The target is the mitochondrial-like nondiscriminating glutamyl-tRNA synthetase EARS2 of Asterias amurensis, possibly just one domain of it. Its binding site spans helices and loops, where leucines, an isoleucine, a cysteine and aromatic rings lie among charged side chains.

Target sequence: MELTDEYLLRVLEARKNHISRIYDLCQPDYSYLWLRPDGRREDFIAVSENAEIILSEACQEIEGLPESVYEDVKELSAQLRRSSDRLQGVPYAVYMKILRLALSNLKRGASVAEMMSVLGKSEVVQRLNASLQSVVQDAT

Starting design, a 66-residue minibinder: MSSREEIMERIIKLLRKLVRIVERAIRRNKGINGEERKRLENFLDWLKDEVEDLEAMLKRFRRRSQ

Structure prediction before any mutation:
């Protein structure tokens, strides 16, 4: 991922009320800001046997959202809920765990919508697609 | 190199670039009022302090890793 001074300013603005020092952003909970996750198929399947369907729905829905939606965490949360509701038999909590894993390689942590807003559309789409490909498997 | 070390290096590099941008904005903006200039100077001082602290932490981290 490309790290720019503009991105750093976006991170600082988003987290200014939650950190006292920039070093706080070097902690593991914030690693998603600086490093792409390398989640494996087995990591996703351990969370849900429906991981492929979840990631496929998220990829399709998220790519369709305009950039302006990513600037509004409340609207993004609403869109994620609507995406989850389209999946029969998938609890919202499970849907969000898969997305959090895809964005951060963590099972718990920051709000998925907050992560998406800071990362921006292009990076979110990249991570979701990479996770979907990981779950589908490369070998035949 | 550990992922925390890599993150610290990347953040330090970005912060140094940001320091230069803010310094340039202060020097070249003749229309800036006194209150706005004070805010930018305070922000610049904070950035510089954070760079120094991160650099010190990175140096300490590298010594403990050797």
């Amino acid at each position: 991922m490309e790290l720019t001074d503009e991105y750093l300013l976006r991170v600082l603005e988003a987290r200014k009320n939650h950190i006292s020092r920039i070093y706080d952003l070097c902690q593991p909970d914030y690693s998603y800001l600086w490093l792409r996750p390398d989640g494996r198929r087995e990591d996703f399947i351990a969370v849900s046997e429906n991981a492929e369907i979840i990631l496929s729905e998220a990829c399709q829905e998220i790519e369709g959202l305009p950039e302006s939606v990513y600037e509004d965490v409340k609207e993004l949360s609403a869109q994620l809920r609507r995406s989850s509701d389209r999946l029969q038999g998938v609890p919202y909590a499970v849907y969000m765990k898969i997305l959090r894993l895809a964005l951060s390689n963590l099972k718990r942590g920051a709000s998925v919508a907050e992560m998406m807003s800071v990362l921006g559309k292009s990076e979110v789409v990249q991570r979701l697609n990479a996770s979907l490909q990981s779950v589908v498997q490369d070998a035949t | 190199m550990s992922s925390r070390e890599e993150i610290m290096e990347r953040i330090i590099k970005l912060l140094r670039k940001l320091v230069r941008i803010v310094e340039r904005a202060i020097r070249r903006n003749k229309g800036i009022n006194g209150e706005e200039r004070k805010r930018l100077e305070n922000f610049l001082d904070w950035l510089k302090d954070e760079v120094e602290d991160l650099e010190a932490m990175l140096k300490r981290f590298r010594r403990r890793s050797q």

The binder meets this site with its first two helices. All structures and outcomes here are computed predictions that no experiment has verified. Each step mutates the baseline, the best design so far, and residues belong to the binder unless marked as the target's.

## Step 1

Q: Ser3 grazes target Leu35, while Glu50 forms a salt bridge with target Arg21 and a hydrogen bond to the backbone of target Ile22. What does p.Ser3Trp/p.Glu50Ser do?

A: Predicted affinity rises sharply, and both mutations enter the baseline. Trp3 lies against target Cys26, Gln27, Pro28, Ser31, Trp34 and Leu35, while Ser50 only touches target Ile22. The large ring probably helps by covering this patch, though neither mutation is tested alone.

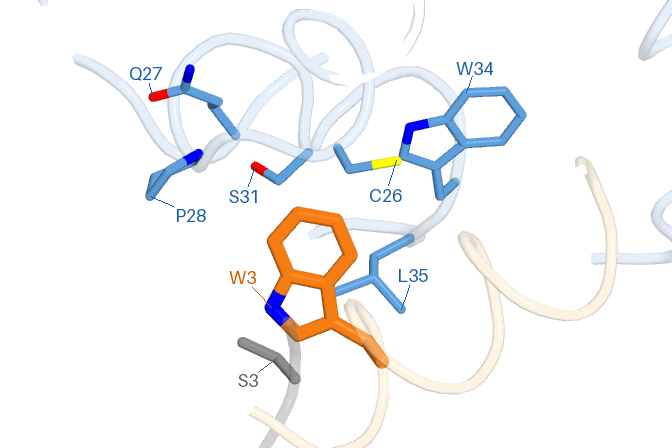
The p.Ser3Trp site, with the old side chain gray, the new one orange, and target residues including Cys26, Pro28 and Trp34 blue. Dashes in these pictures mark polar contacts in a single prediction; the description keeps to bonds found in a majority of the models.

## Step 2

Q: Ile11, in the first helix, rests on target Trp34. How does p.Ile11Leu fare?

A: The modelled interaction gets much stronger, and Leu11 is kept. It only brushes target Leu8, Ile22 and Cys26, while Ile7 regains a contact with target Cys26. These contacts hardly explain the gain; leucine, unbranched at its beta carbon, may sit better in the helix.

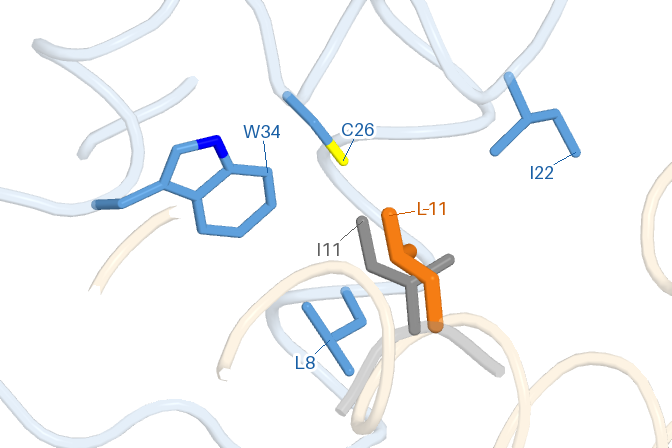
The p.Ile11Leu site with target Leu8, Ile22, Cys26 and Trp34.

## Step 3

Q: Lys17 forms a salt bridge with target Asp5, and Trp46 touches target Ile22. What follows from p.Lys17Asp/p.Trp46Arg?

A: Predicted affinity is about the same, and the baseline stays. Asp17 sits near the like charge of target Asp5, and Arg46 finds no lasting partner. Neither original contact seems essential in this design.

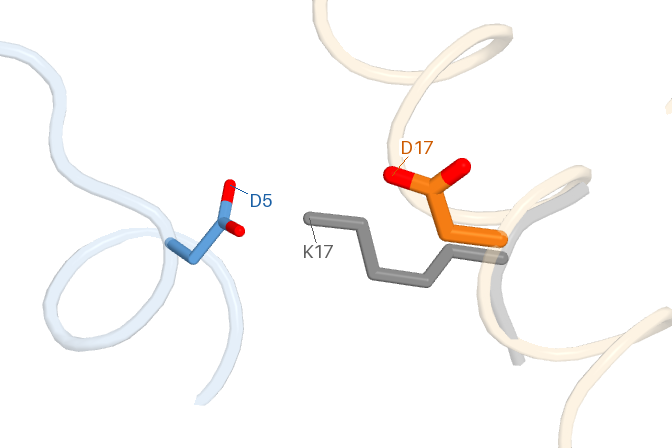
The p.Lys17Asp site beside target Asp5.

## Step 4

Q: Met57, in the second helix, leans on target Tyr23. What is the effect of p.Met57Gln?

A: The calculation has no clear preference, so the baseline is unchanged. Gln57 also leans on target Tyr23, suggesting that a polar side chain of similar length can serve here.

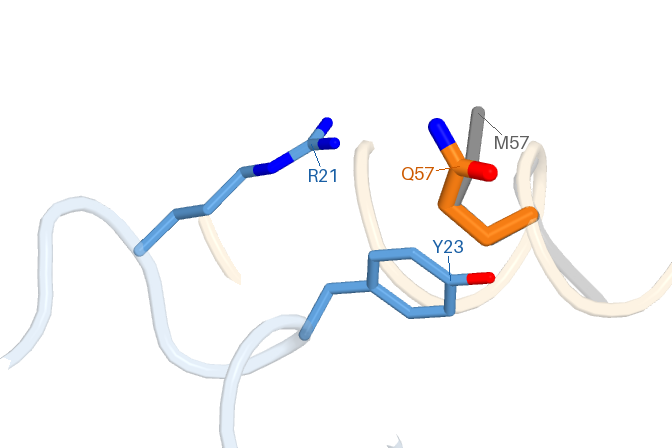
The p.Met57Gln site with target Arg21 and Tyr23.

## Step 5

Q: Leu11 lightly touches target Leu8, Ile22 and Cys26, and Leu14 sits against target Asp5, Leu8 and Leu9. What happens with p.Leu11Val/p.Leu14Ile?

A: The pair is strongly disfavored by the calculation and is dropped. The binder cannot be placed reliably. Both new residues are beta-branched and may fit the helix poorly, but their effects cannot be separated.

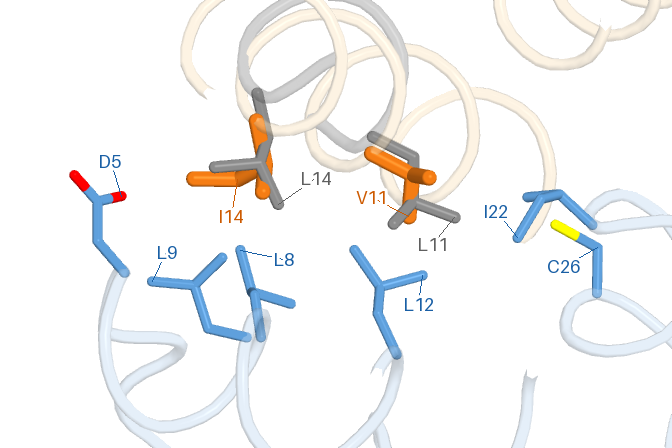
The p.Leu11Val/p.Leu14Ile sites with target Leu8, Leu9, Ile22 and Cys26.

## Step 6

Q: Trp3 covers target Cys26, Pro28, Ser31, Trp34 and Leu35. How does p.Trp3Tyr compare?

A: Predicted affinity falls steeply, so Trp3 stays. No dependable binding arrangement emerges. Tyrosine's single ring may cover too little of the patch that tryptophan's fused rings span.

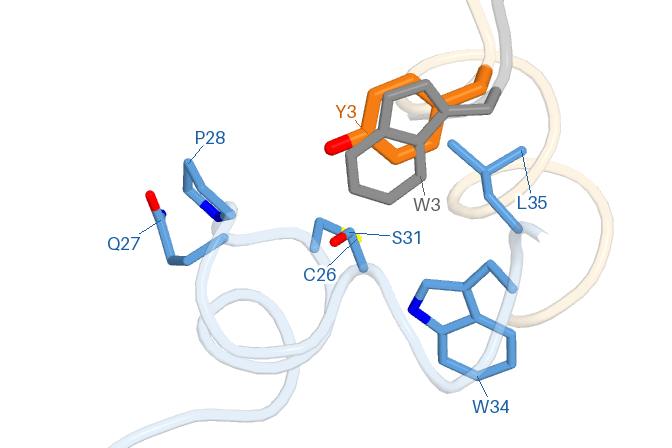
The p.Trp3Tyr site with target Cys26, Pro28, Ser31, Trp34 and Leu35.

## Step 7

Q: Leu14 contacts target Asp5, Leu8 and Leu9, Asp53 pairs with target Arg21, and Leu54 touches target Tyr23. What does p.Leu14Met/p.Asp53Ser/p.Leu54Lys do?

A: The modelled interaction gets much weaker, and the set is discarded. The binder's position is uncertain. Removing an acid while adding a positive charge near target Arg21 could be costly, and Met14 may contribute too.

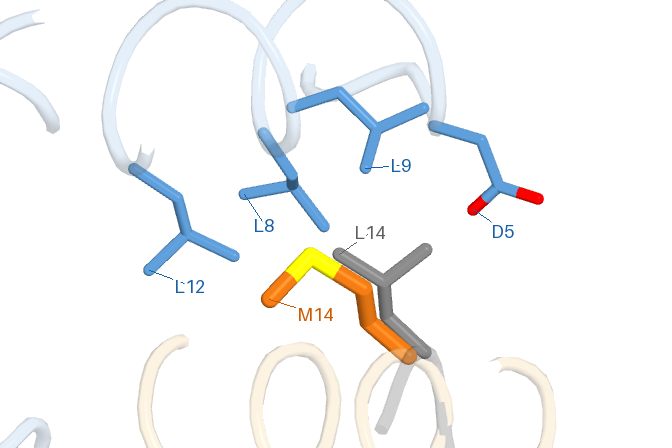
The p.Leu14Met site, overlaid on the earlier design's pose, with target Asp5, Leu8, Leu9 and Leu12.

## Step 8

Q: Arg10 bonds to the backbone of target Leu3 and touches target Leu8; Leu11 grazes target Leu8, Ile22 and Cys26; Leu54 meets target Tyr23. What comes of p.Arg10Lys/p.Leu11Ile/p.Leu54Ala?

A: Predicted affinity falls far below the baseline, which stands. Lys10 touches target Leu3 without the hydrogen bond, Ile11 returns to target Trp34, and Ala54 just reaches target Ile22. The salt bridge from Asp53 to target Arg21 also disappears. Reversing step 2 likely explains part of the loss.

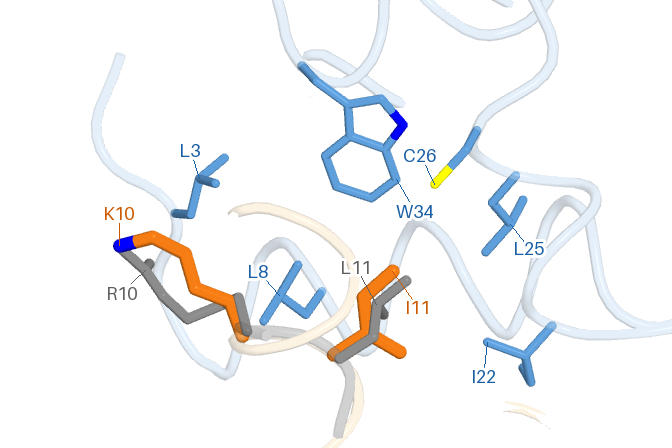
The p.Arg10Lys/p.Leu11Ile sites with target Leu3, Leu8, Ile22 and Trp34.

## Step 9

Q: Leu14 lies against target Asp5, Leu8 and Leu9. What does p.Leu14Phe change?

A: The modelled interaction holds about level, and Leu14 remains. Phe14 keeps those contacts and reaches target Leu12, but Ile7 leaves target Cys26 and Leu18 leaves target Leu9. Gains and losses may cancel.

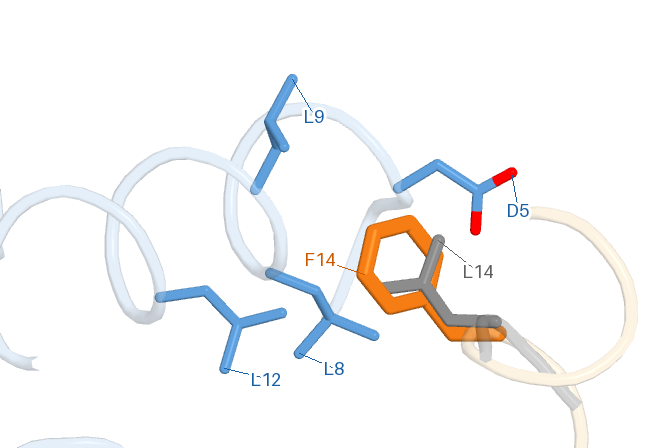
The p.Leu14Phe site with target Asp5, Leu8, Leu9 and Leu12.

## Step 10

Q: Arg4 hydrogen-bonds to target Tyr23 and Gln27 and to the backbone of target Cys26. How does p.Arg4Gln fare?

A: Predicted affinity hardly moves, and the mutation is not adopted. Gln4 retains only the backbone bond, so the others appear dispensable.

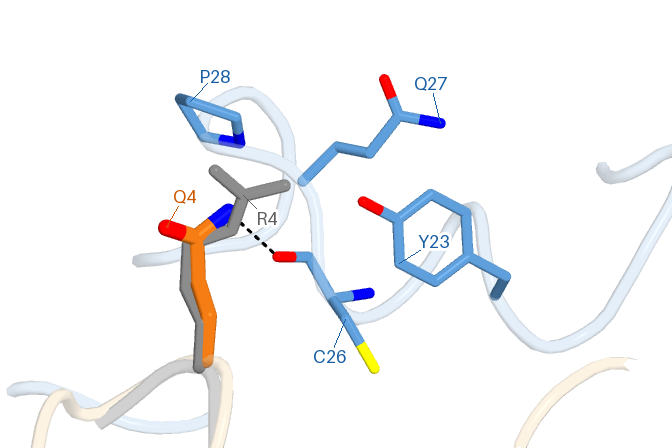
The p.Arg4Gln site with target Tyr23, Cys26 and Gln27.

## Step 11

Q: Ile7 nestles against target Cys26 and Trp34. What happens with p.Ile7Val?

A: The calculation rates the two about equally, and Ile7 stays. Val7 touches the same residues, so a slightly smaller nonpolar side chain seems sufficient.

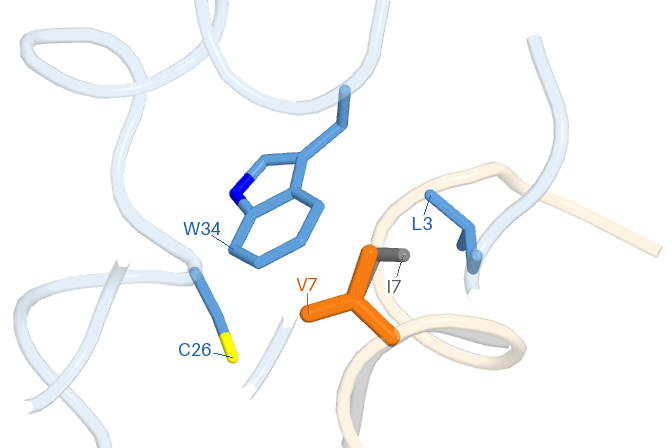
The p.Ile7Val site with target Leu3, Cys26 and Trp34.

## Step 12

Q: Leu14 touches target Asp5, Leu8 and Leu9. What is the effect of p.Leu14His?

A: It is heavily disfavored by the calculation and set aside. His14 turns toward target Leu3 and Thr4, hydrogen-bonding to target Asp5 and the backbone of target Leu3. These polar bonds apparently cannot replace hydrophobic contact with target Leu8 and Leu9.

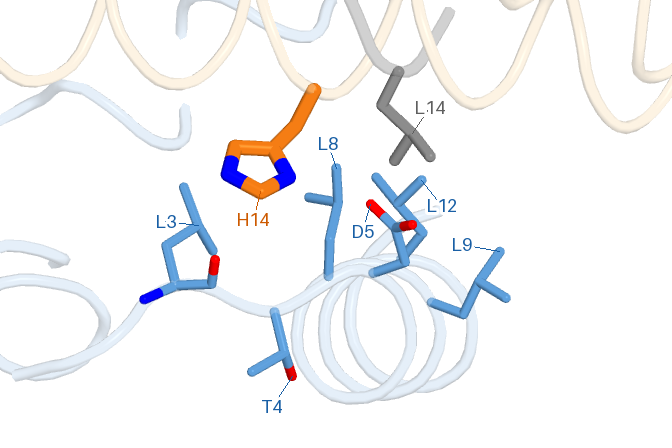
The p.Leu14His site with target Leu3, Thr4, Asp5, Leu8 and Leu9.

## Step 13

Q: Arg4 makes hydrogen bonds with target Tyr23, Cys26 and Gln27. What follows from p.Arg4Trp?

A: The modelled interaction gets far weaker, so Arg4 is retained. The complex is too uncertain for contacts to be read. Since glutamine is tolerated, this position may need a flexible polar side chain that can reach the target's backbone.

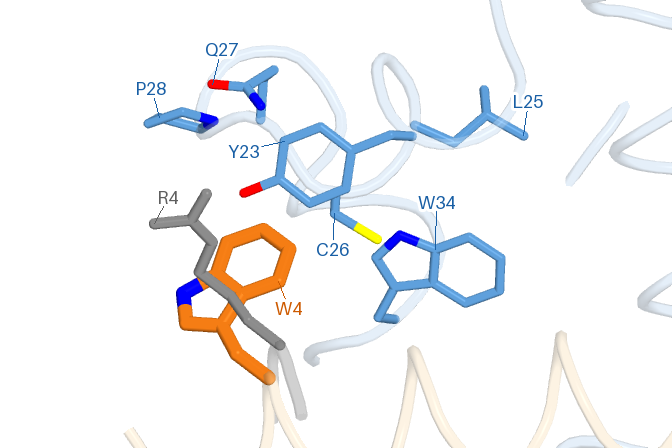
The p.Arg4Trp site with target Tyr23, Cys26, Gln27 and Pro28.

## Step 14

Q: Arg4 bonds to target Tyr23, Cys26 and Gln27, Ile7 touches target Cys26 and Trp34, and Met8 rests on target Tyr23 and Cys26. What does p.Arg4Gln/p.Ile7Lys/p.Met8Gln do?

A: Predicted affinity falls sharply, and the baseline holds. The model finds no trustworthy placement. Gln4 alone makes little difference, so the likelier cause is putting charged or polar groups into the nonpolar contacts at positions 7 and 8.

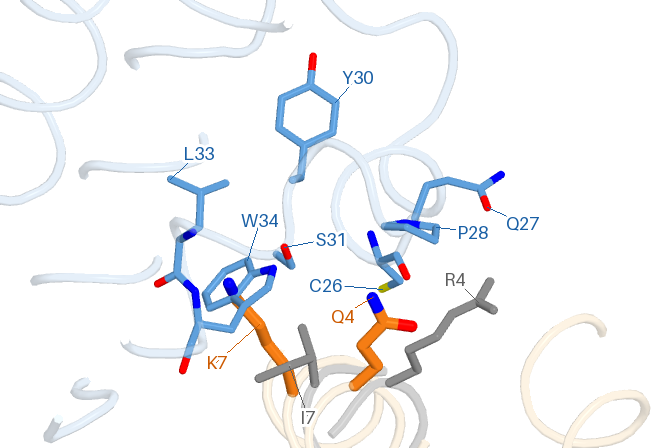
The p.Arg4Gln/p.Ile7Lys sites, overlaid on the earlier design's pose, with target Cys26, Gln27 and Trp34.

## Step 15

Q: Asp53 pairs with target Arg21, Met57 touches target Tyr23, and Ser65 has no regular target partner. How does p.Asp53Glu/p.Met57Lys/p.Ser65Asn compare?

A: The modelled interaction gets weaker, and none is kept. Glu53 preserves the salt bridge, and Asn65 still lacks a partner. Lys57 touches target Tyr23 but brings its positive charge near target Arg21, making repulsion a plausible cause.

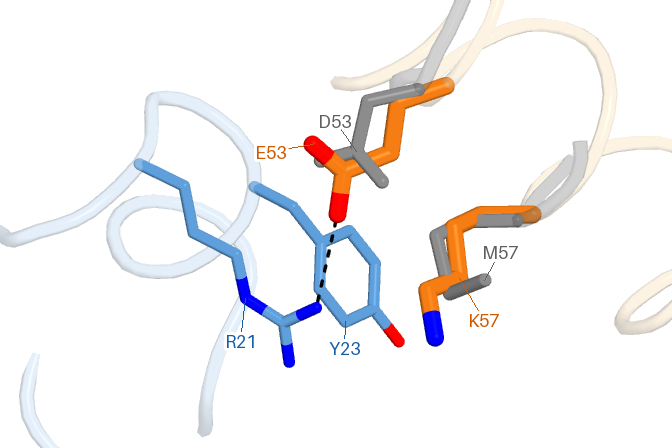
The p.Asp53Glu/p.Met57Lys sites with target Arg21 and Tyr23.

## Step 16

Q: Ile7 contacts target Cys26 and Trp34, Lys17 pairs with target Asp5, and Ser50 touches target Ile22. What comes of p.Ile7Phe/p.Lys17Tyr/p.Ser50Tyr?

A: The calculation strongly disfavors the set, leaving the baseline intact. No reliable binding geometry results. Large rings at positions 7 or 50 may crowd the interface, though no single mutation can be blamed.

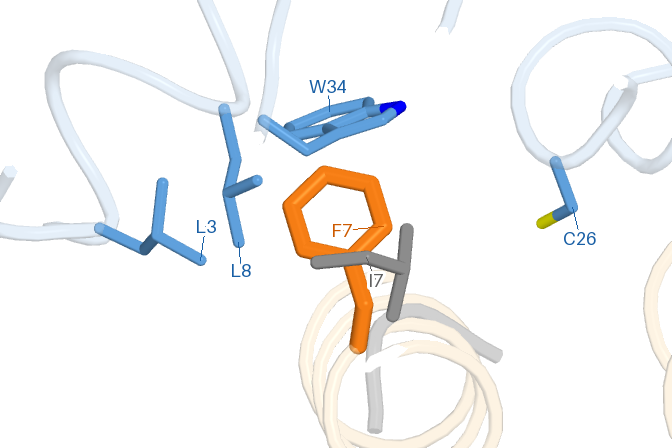
The p.Ile7Phe site, overlaid on the earlier design's pose, with target Leu3, Leu8, Cys26 and Trp34.

## Step 17

Q: Leu14 meets target Asp5, Leu8 and Leu9, Leu47 makes no consistent target contact, and Met57 rests on target Tyr23. What happens with p.Leu14Phe/p.Leu47Phe/p.Met57Gln?

A: Predicted affinity rises, and all three join the baseline. Phe14 also reaches target Leu12, Gln57 stays on target Tyr23, and Trp46 gains contact with target Lys16, although Leu18 leaves target Leu9. Phe47 has no lasting target partner. As Phe14 and Gln57 each change little alone, the gain may reflect an indirect effect of Phe47 or the combination.

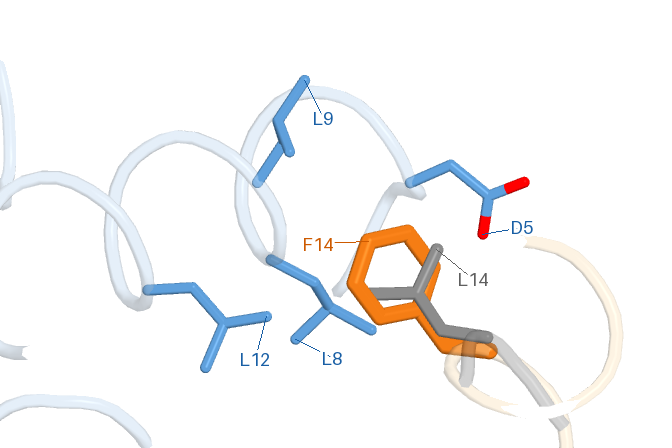
The p.Leu14Phe site against target Asp5, Leu8, Leu9 and Leu12.

## Step 18

Q: Glu5 has no stable contact with the target, while Trp46 lies against target Lys16 and Ile22. What does p.Glu5Asp/p.Trp46Met change?

A: Predicted affinity falls, and the pair is dropped. Neither new residue holds a target contact. Losing the tryptophan's packing may matter in this baseline, but its removal is tolerated in step 3, so the poorer helix-forming tendency of aspartate could also be responsible.

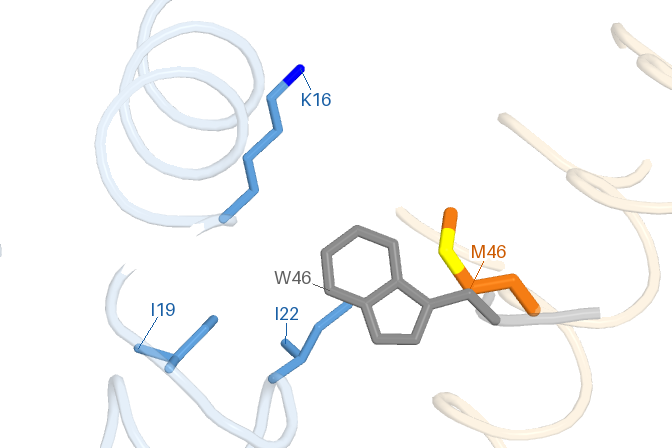
The p.Trp46Met site with target Lys16, Ile19 and Ile22.

## Step 19

Q: Arg10 engages target Leu3, Asp5 and Leu8, Ser50 touches target Ile22, and Leu54 meets target Tyr23. How does p.Arg10Asn/p.Ser50Asp/p.Leu54Tyr fare?

A: The modelled interaction gets much weaker, and the baseline stands. The binder's placement is unresolved, so contacts cannot identify the cause. Asparagine may be too short to replace arginine, or Tyr54 too bulky.

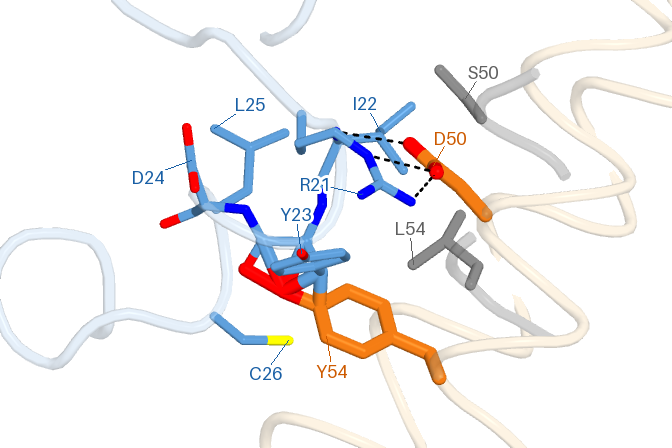
The p.Ser50Asp/p.Leu54Tyr sites with target Arg21, Ile22 and Tyr23.

## What this target wants

The best design carries p.Ser3Trp/p.Ile11Leu/p.Leu14Phe/p.Leu47Phe/p.Glu50Ser/p.Met57Gln, and its predicted affinity is far above that of the start.

Final sequence: MSWREEIMERLIKFLRKLVRIVERAIRRNKGINGEERKRLENFLDWFKDSVEDLEAQLKRFRRRSQ

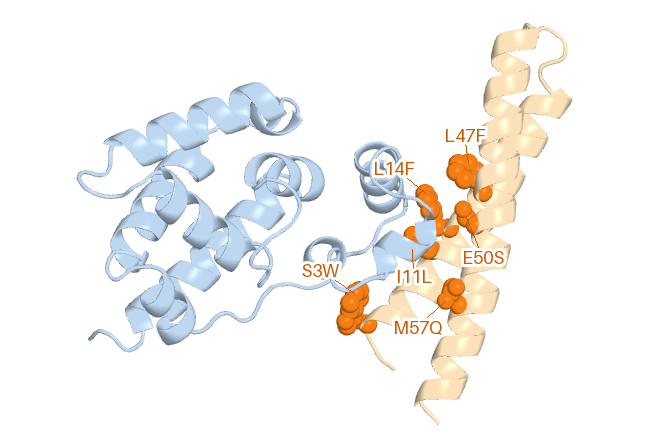
The whole final complex, with the target pale blue, the binder pale orange, and side chains that differ from the start as orange spheres.

On the first helix, the predictions favor tryptophan at position 3 over the patch around target Pro28 and Trp34, and leucine at 11. Position 14 suits leucine or phenylalanine against target Leu8 and Leu9, position 4 arginine or glutamine bonding to the backbone of target Cys26, and position 7 isoleucine or valine. Met8 and Arg10 seem worth keeping, though they are changed only in combinations.

On the second helix, the favored design places a small serine at 50 beside target Ile22, an acid at 53 opposite target Arg21, and Leu54 and an uncharged residue at 57 on target Tyr23. It also has aromatic rings at 46 and 47. Most of this evidence comes from grouped mutations.

The predictions argue most clearly against tyrosine at 3, tryptophan at 4, isoleucine at 11 and histidine at 14. More tentatively, they disfavor polar residues at 7 and 8, large rings at 7, 50 and 54, and positive charge near target Arg21.